# Side-chain variants of a nanobody against a DUF2188 protein

The target was a DUF2188 domain-containing protein from Actinomycetes.

Target sequence: MAWSWRYEGVDGQPVDGPAETFSSQADAESWIGQAWRELGAGGVAQVTLVEDDRVDYTMSLLPAE

Starting nanobody, numbered sequentially along the chain: QVQLVESGGGLVQAGGSLRLSCAASGFIDRIFLMGWYRQAPGKQRELVAAITSGGGIAYADFVKGRFTISRGNAKNTVYLQMNSLSVEDTAVYYCATEIPDPRRKEAYYYWGQGTQVTVSS

All structures and binding effects described here were computed, and none was measured.

## 1. E98L+A107S

In the binder's CDR3, E98 and A107 both lay against target M59, and they hydrogen-bonded to the backbone of target S60 and T58, respectively. When introduced into this binder, E98L+A107S greatly improved predicted binding, and the candidate became the template for further mutation.

L98 gave up the S60 bond but stayed against M59, while S107 added a hydrogen bond to the T58 backbone. Binder L47 and Y109 gained contact with target R37 and S60, respectively, and binder G54 lost its bond to target Q34. Leucine probably suited the nonpolar methionine better than a carboxylate did, although neither mutation was examined alone.

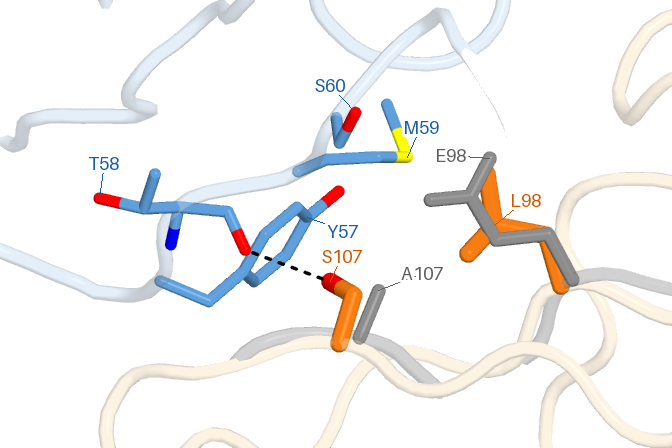
E98L+A107S beside target Y57, T58, M59 and S60, with old side chains gray, new ones orange and target residues blue. The close-ups each come from a single predicted structure, whose polar contacts are dashed; the text follows the consensus of the predictions, so the two can differ.

## 2. P102Y+S107Y

CDR3 residue P102 only grazed target D56 and Y57, whereas S107 bonded to target T58 and touched M59. For the P102Y+S107Y variant, binding was predicted to deteriorate sharply, and the template was retained.

The binder could not be placed reliably. A tyrosine may have been too bulky at position 107, where the two backbones ran close together.

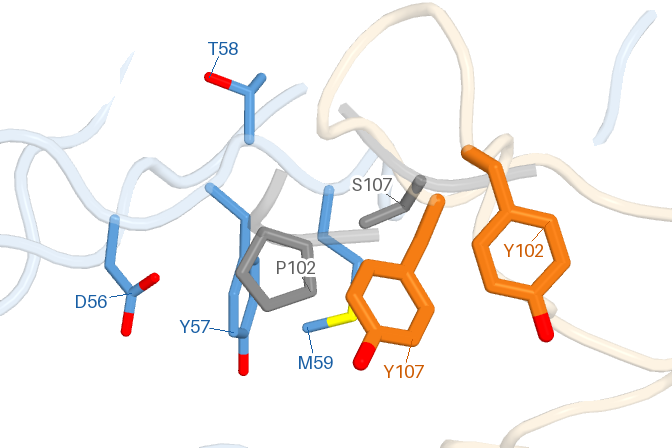
P102Y+S107Y with target D56, Y57, T58 and M59.

## 3. P102R+Y109W

Binder P102 skimmed target D56 and Y57, while Y109, later in CDR3, bonded to the target S60 backbone and rested against S60, L62 and P63. P102R+Y109W improved modelled binding, and both mutations were carried forward.

R102 formed a salt bridge with target D56, which binder K105 now also touched. W109 kept the backbone bond and covered target L61, L62 and P63. Charge pairing and a broader ring on this nonpolar loop could each have contributed.

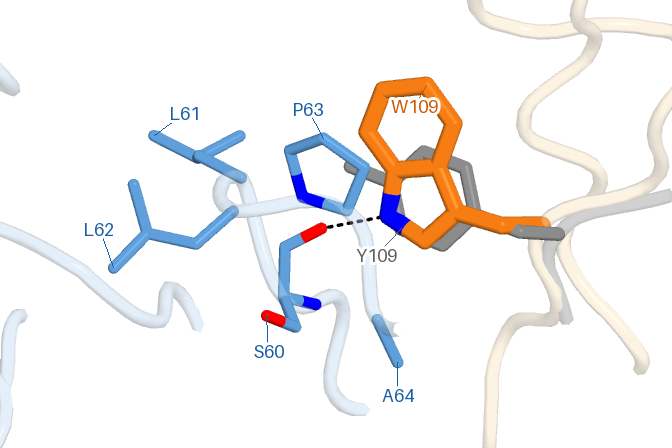
Y109W beside the target loop from S60 to A64.

## 4. P100L+W109L

In CDR3, P100 rested against target Y57, and W109 engaged target S60 through P63. After P100L+W109L, the predicted affinity was much lower, so the template stood.

No dependable complex emerged. Leucine at 109 lacked both the flat surface and the side-chain hydrogen-bond donor of tryptophan, a plausible cause, though P100L may have shared the blame.

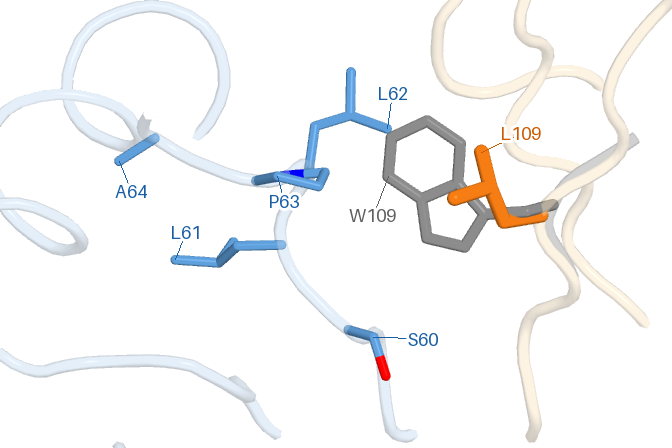
W109L with target S60, L61, L62 and P63.

## 5. R30L+K105T

R30 in CDR1 formed a salt bridge with target E29, and K105 in CDR3 touched target D56 and paired its backbone with T58. R30L+K105T was expected to weaken the complex and was not adopted.

L30 scarcely reached target E29 and Y57, and binder S53 lost contact with E29. Because T105 preserved the lysine's contacts, the missing salt bridge seemed the likelier cause.

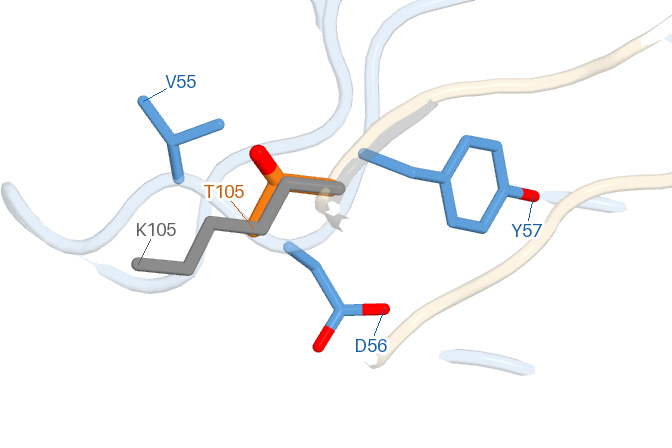
K105T with target V55, D56 and Y57.

## 6. T52F+L98V

T52 in CDR2 bonded to the backbone of target G33 and nestled against G33 and W36, while binder L98 touched target M59. The computed effect of T52F+L98V on binding was strongly negative, leaving the template unchanged.

The binder shifted, with F52 meeting target E29 and I32 and V98 still against M59. Binder R30 traded target E29 for D56, and binder F32 left target I32 and G33 for Y57. The new ring probably could not fit where threonine had approached the helix.

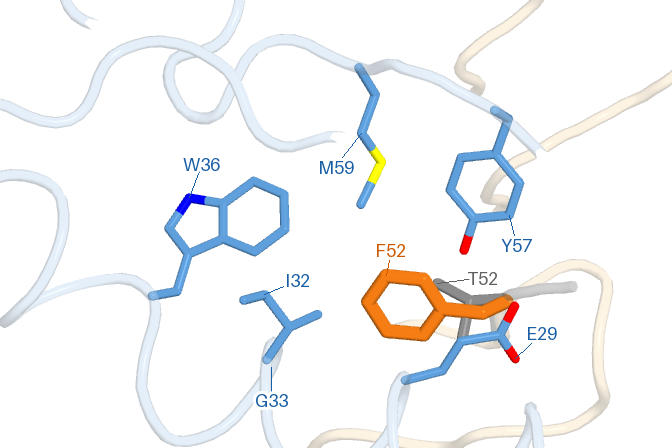
T52F near target E29, I32, G33 and W36, with the old binder superimposed on the new pose.

## 7. S53Y+S107A

S53 in CDR2 touched target E29, and binder S107 bonded to the target T58 backbone beside M59. When introduced into the template, S53Y+S107A improved predicted binding, and this candidate replaced it.

Y53 spanned target A26 and E29, and binder R102 gained a hydrogen bond to target Q25. A107 retained the backbone pairing and the M59 contact. Wider coverage of the helix plausibly outweighed the loss of the serine's extra bond.

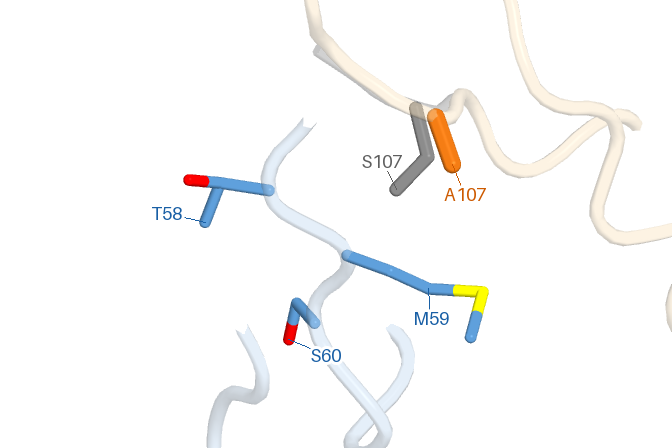
S107A with target T58, M59 and S60.

## 8. A58W+K105V

A58 in CDR2 adjoined target R37, and binder K105 contacted target D56 and the T58 backbone. For the A58W+K105V variant, modelled binding deteriorated, and neither mutation was kept.

W58 reached no partner beyond R37. V105 kept the backbone bond but lost D56, and binder R102 no longer bonded to target Q25. Lysine's length and charge probably suited the neighbouring aspartate better.

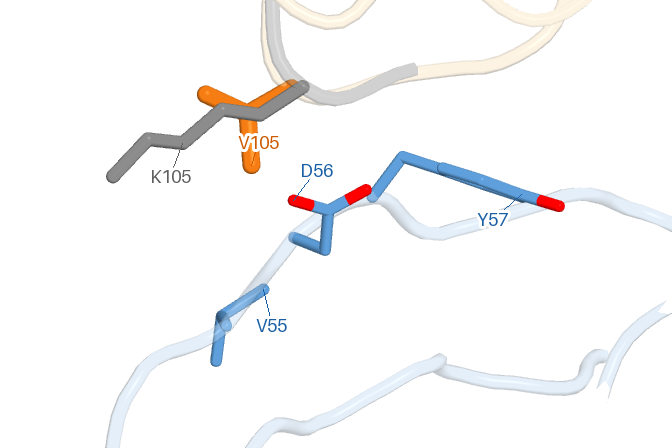
K105V beside target V55, D56 and Y57.

## 9. R30S+W109F

Binder R30 paired with target E29, and binder W109 bonded to target S60 while covering L61 through P63. R30S+W109F markedly weakened predicted binding and was set aside.

The binder's placement was uncertain. Serine could not form a salt bridge, nor could the phenyl ring donate a hydrogen bond, so separate anchors may have failed together.

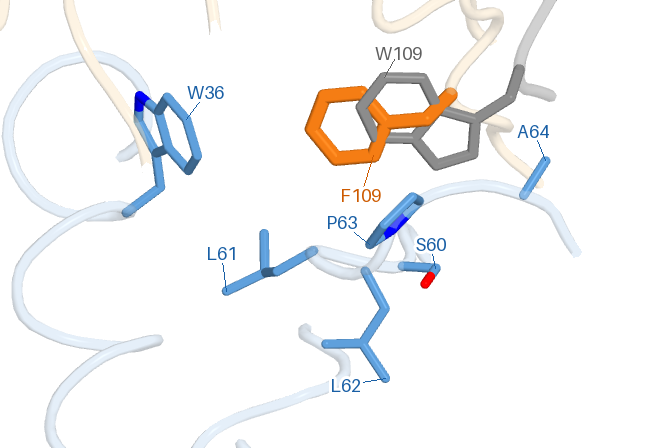
W109F with target W36 and the loop from S60 to A64.

## 10. A58Y+P100A

Binder A58 and P100 touched target R37 and Y57, respectively. After A58Y+P100A, the computed affinity was far lower, and the template remained.

Y58 added a hydrogen bond to R37, but A100 had no persistent contact with the target. Removing proline probably cost both packing against Y57 and rigidity in CDR3.

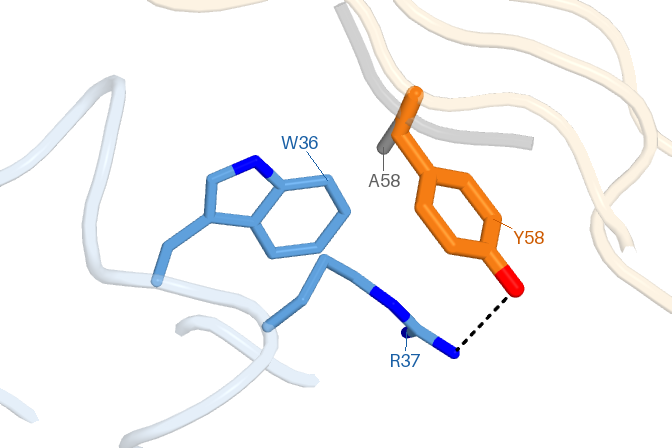
A58Y with target W36 and R37.

## 11. G54Y+P100A

G54 in CDR2 brushed target S30 and Q34, and binder P100 lay against target Y57. G54Y+P100A was expected to weaken the complex severely and was discarded.

Y54 met target A26, E29 and S30, but binder T52 lost its bond to target G33 and its contact with W36, and binder Y53 left target E29. A100 was again disengaged. The added ring apparently displaced its neighbours, compounding the loss of proline.

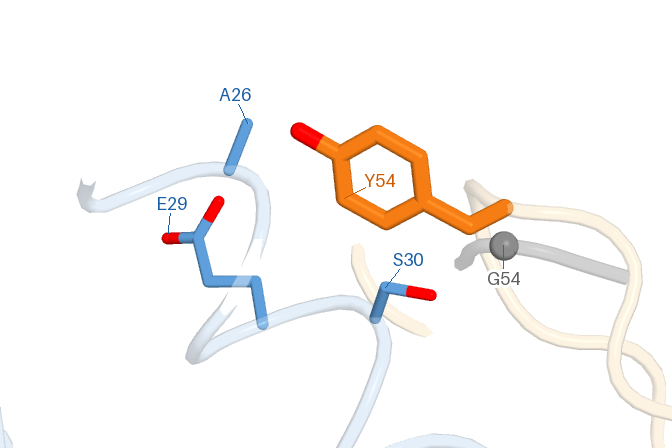
G54Y with target A26, E29 and S30.

## 12. P100A+W109G

Within CDR3, P100 contacted target Y57 and W109 lay along target S60 through P63. The predicted effect of P100A+W109G on binding was strongly negative, and the template was kept.

No credible binding mode was obtained. Stripping both rings presumably removed much nonpolar contact and made CDR3 more flexible.

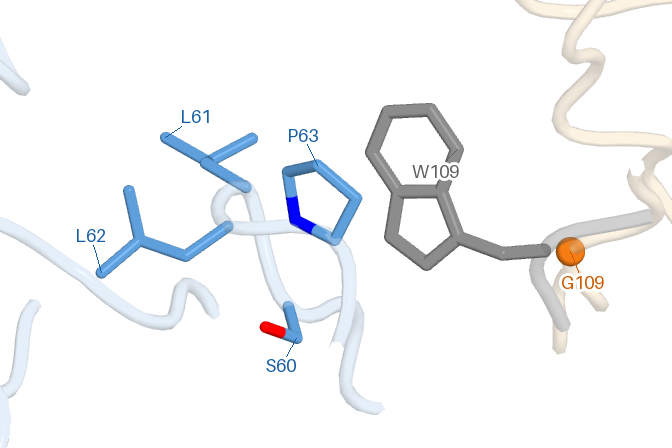
W109G near target S60 through P63, with the variant superimposed on the template's pose.

## 13. R30S+W109H

Binder R30 supplied the salt bridge to target E29, and binder W109 covered the target loop around L62. When introduced into the template, R30S+W109H greatly impaired modelled binding and was not retained.

Contacts could not be assigned with confidence. The smaller, more polar histidine probably matched the loop poorly, but, as in candidate 9, its effect was inseparable from that of R30S.

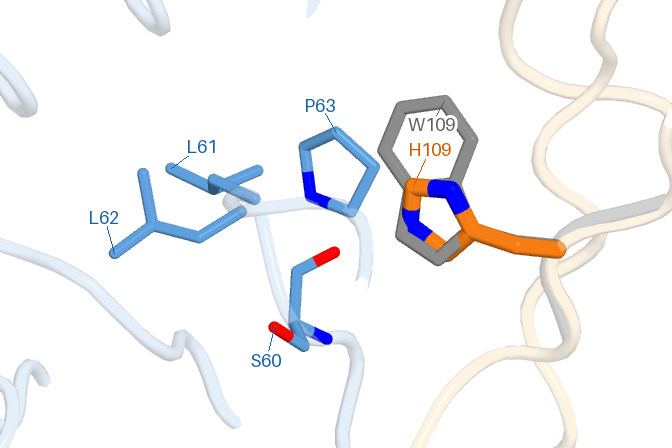
W109H near target S60 through P63, with the variant overlaid on the template's pose.

## 14. F32N+T52L

F32 in CDR1 contacted target I32, G33 and M59, and binder T52 engaged target G33 and W36. For the F32N+T52L variant, predicted binding deteriorated steeply, so the template stood.

The model gave no trustworthy orientation. Asparagine put a polar group at a nonpolar patch, and leucine added bulk while removing a hydroxyl; either might have disrupted the fit to the helix.

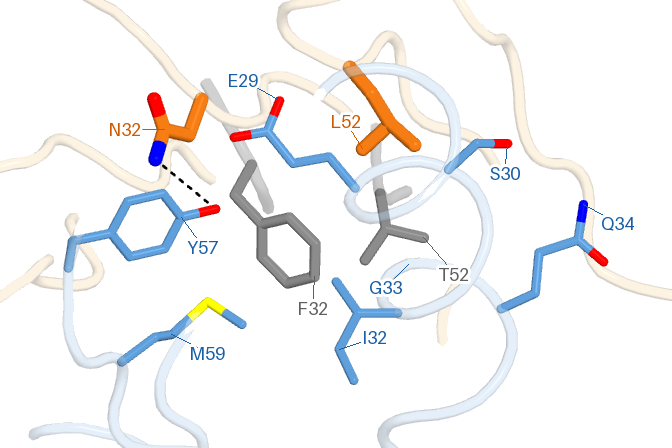
F32N+T52L with target E29, I32, G33 and M59.

## 15. Y53G+W109E

Binder Y53 lay across target A26 and E29, and binder W109 along target S60 through P63. Y53G+W109E greatly weakened computed binding and was dropped.

The complex had no well-defined arrangement. Besides the loss of both aromatic surfaces, a carboxylate facing leucine and proline side chains was probably unfavourable.

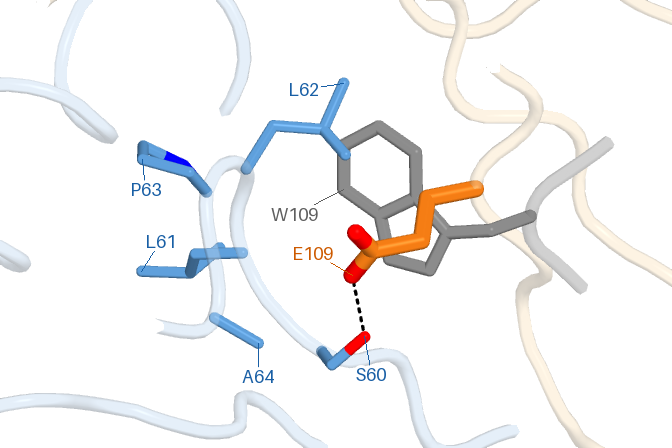
W109E beside target S60, L61, L62 and P63.

## 16. Y53G+P100I

Binder Y53 touched the target helix at A26 and E29, and binder P100 the target strand at Y57. After Y53G+P100I, the predicted affinity was lower, and the template was unchanged.

G53 made only glancing contacts, while I100 still met Y57, now joined by binder K105. Binder A58 and R102 lost target R37 and Q25, respectively. Reduced helix coverage could explain the decline. Its smaller size suggested that W109E had contributed heavily in candidate 15.

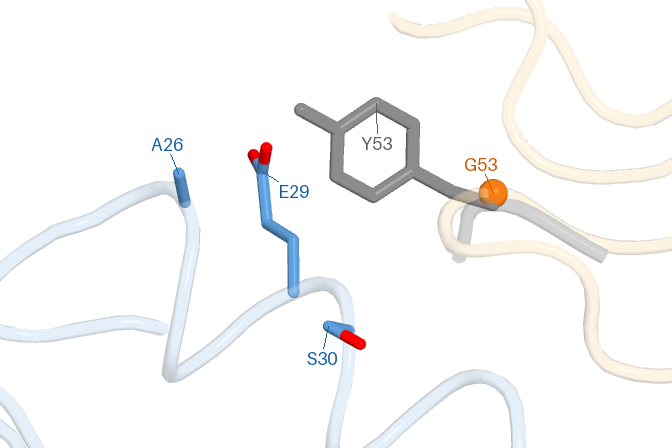
Y53G with target A26, E29 and S30.

## 17. T52M+R102H

Binder T52 bonded to the target G33 backbone, while binder R102 paired with target D56 and bonded to Q25, close to the like-charged target R54. T52M+R102H was expected to weaken the complex substantially and was not adopted.

M52 touched G33 and W36 without the hydrogen bond, and H102 offered D56 a hydrogen bond in place of the salt bridge. Binder A58 and W109 lost target R37 and L62, respectively. Both polar losses probably mattered.

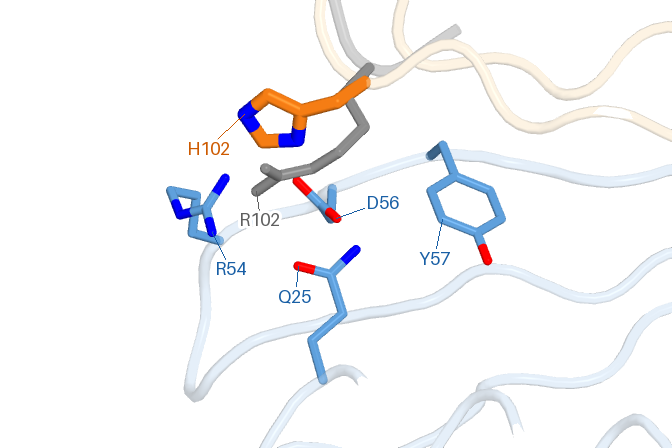
R102H with target Q25, R54, D56 and Y57.

## 18. R102Y+A107S

In CDR3, R102 engaged target Q25 and D56, and A107 contacted target T58 and M59. The modelled effect of R102Y+A107S on binding was negative, and the template remained.

Y102 bonded to target E29 and, along with binder K105, touched target Y57, apparently without compensating for the salt bridge. S107 merely reproduced the alanine's contacts. That Y102 allowed a defined complex here pointed to S107Y as the main problem in candidate 2.

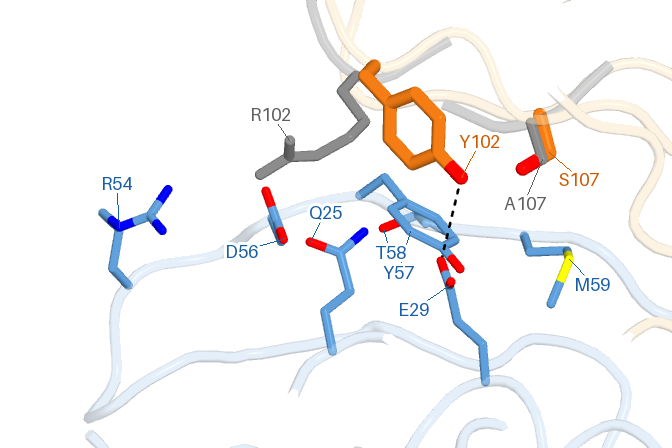
R102Y+A107S with target Q25, E29, D56, Y57, T58 and M59.

## 19. F32W+P100L

Binder F32 sat against target I32, G33 and M59, and binder P100 against target Y57. When introduced into the template, F32W+P100L impaired predicted binding and was not carried forward.

W32 added target W36 to its contacts, and both L100 and binder K105 touched Y57, but binder R102 lost its bond to target Q25. The contacts did not clearly explain the decline; proline may have helped to position CDR3.

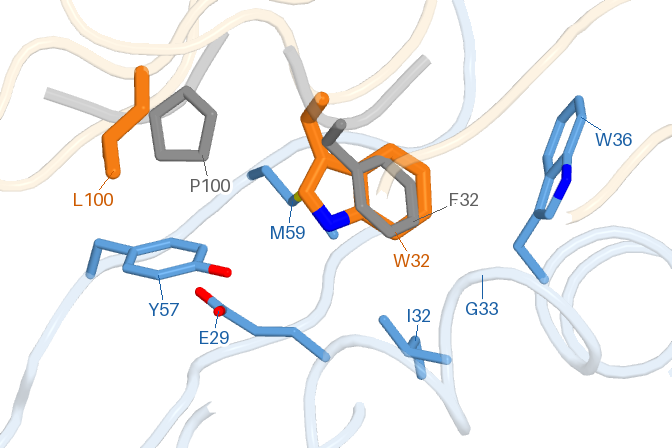
F32W+P100L with target I32, G33, W36, Y57 and M59.

## The final design and the preferences of the target

Candidate 7 was the best overall, with predicted binding far stronger than that of the starting nanobody. It carried S53Y+E98L+P102R+Y109W, position 107 having returned to alanine, and its interface was modelled with confidence.

Final sequence: QVQLVESGGGLVQAGGSLRLSCAASGFIDRIFLMGWYRQAPGKQRELVAAITYGGGIAYADFVKGRFTISRGNAKNTVYLQMNSLSVEDTAVYYCATLIPDRRRKEAYWYWGQGTQVTVSS

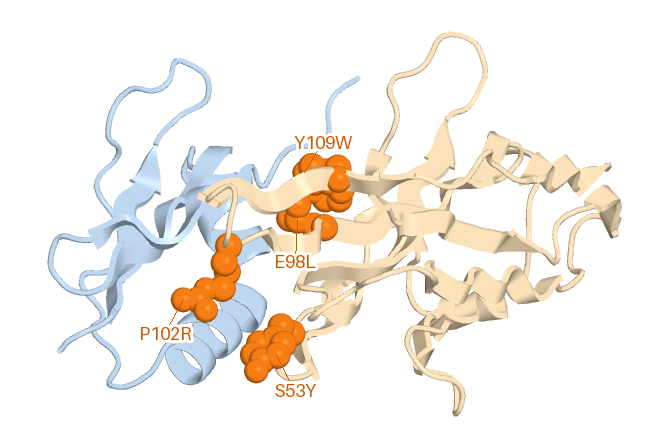
The final complex, with the target pale blue, the binder pale orange and the side chains of S53Y+E98L+P102R+Y109W as orange spheres.

Because mutations came in pairs, preferences at individual positions remained inferences. Along the target helix, the predictions favoured a binder with arginine at 30 opposite E29, phenylalanine at 32 against I32 and G33, a compact, hydrogen-bonding threonine at 52 beside G33, and tyrosine at 53 over A26 and E29.

Along the target strand, they favoured leucine at binder position 98 against M59, proline at 100 against Y57, and arginine at 102 and lysine at 105 near D56. The backbones of binder residues 105 and 107 paired with target T58, with alanine or serine accommodated at 107. The nonpolar target loop from L61 to P63 appeared best matched by tryptophan at 109, which, like the original tyrosine, combined a broad ring with a hydrogen bond to the target S60 backbone.

The predictions disfavoured candidates that added bulk at binder positions 52, 54, 58 or, beyond serine, 107, removed the positive charges at 30, 102 or 105, or replaced F32 or P100. Every candidate with neither tryptophan nor tyrosine at 109 lacked a reliable complex. Added contacts generally accompanied better predicted binding only when the existing salt bridges, backbone pairing and nonpolar anchors survived.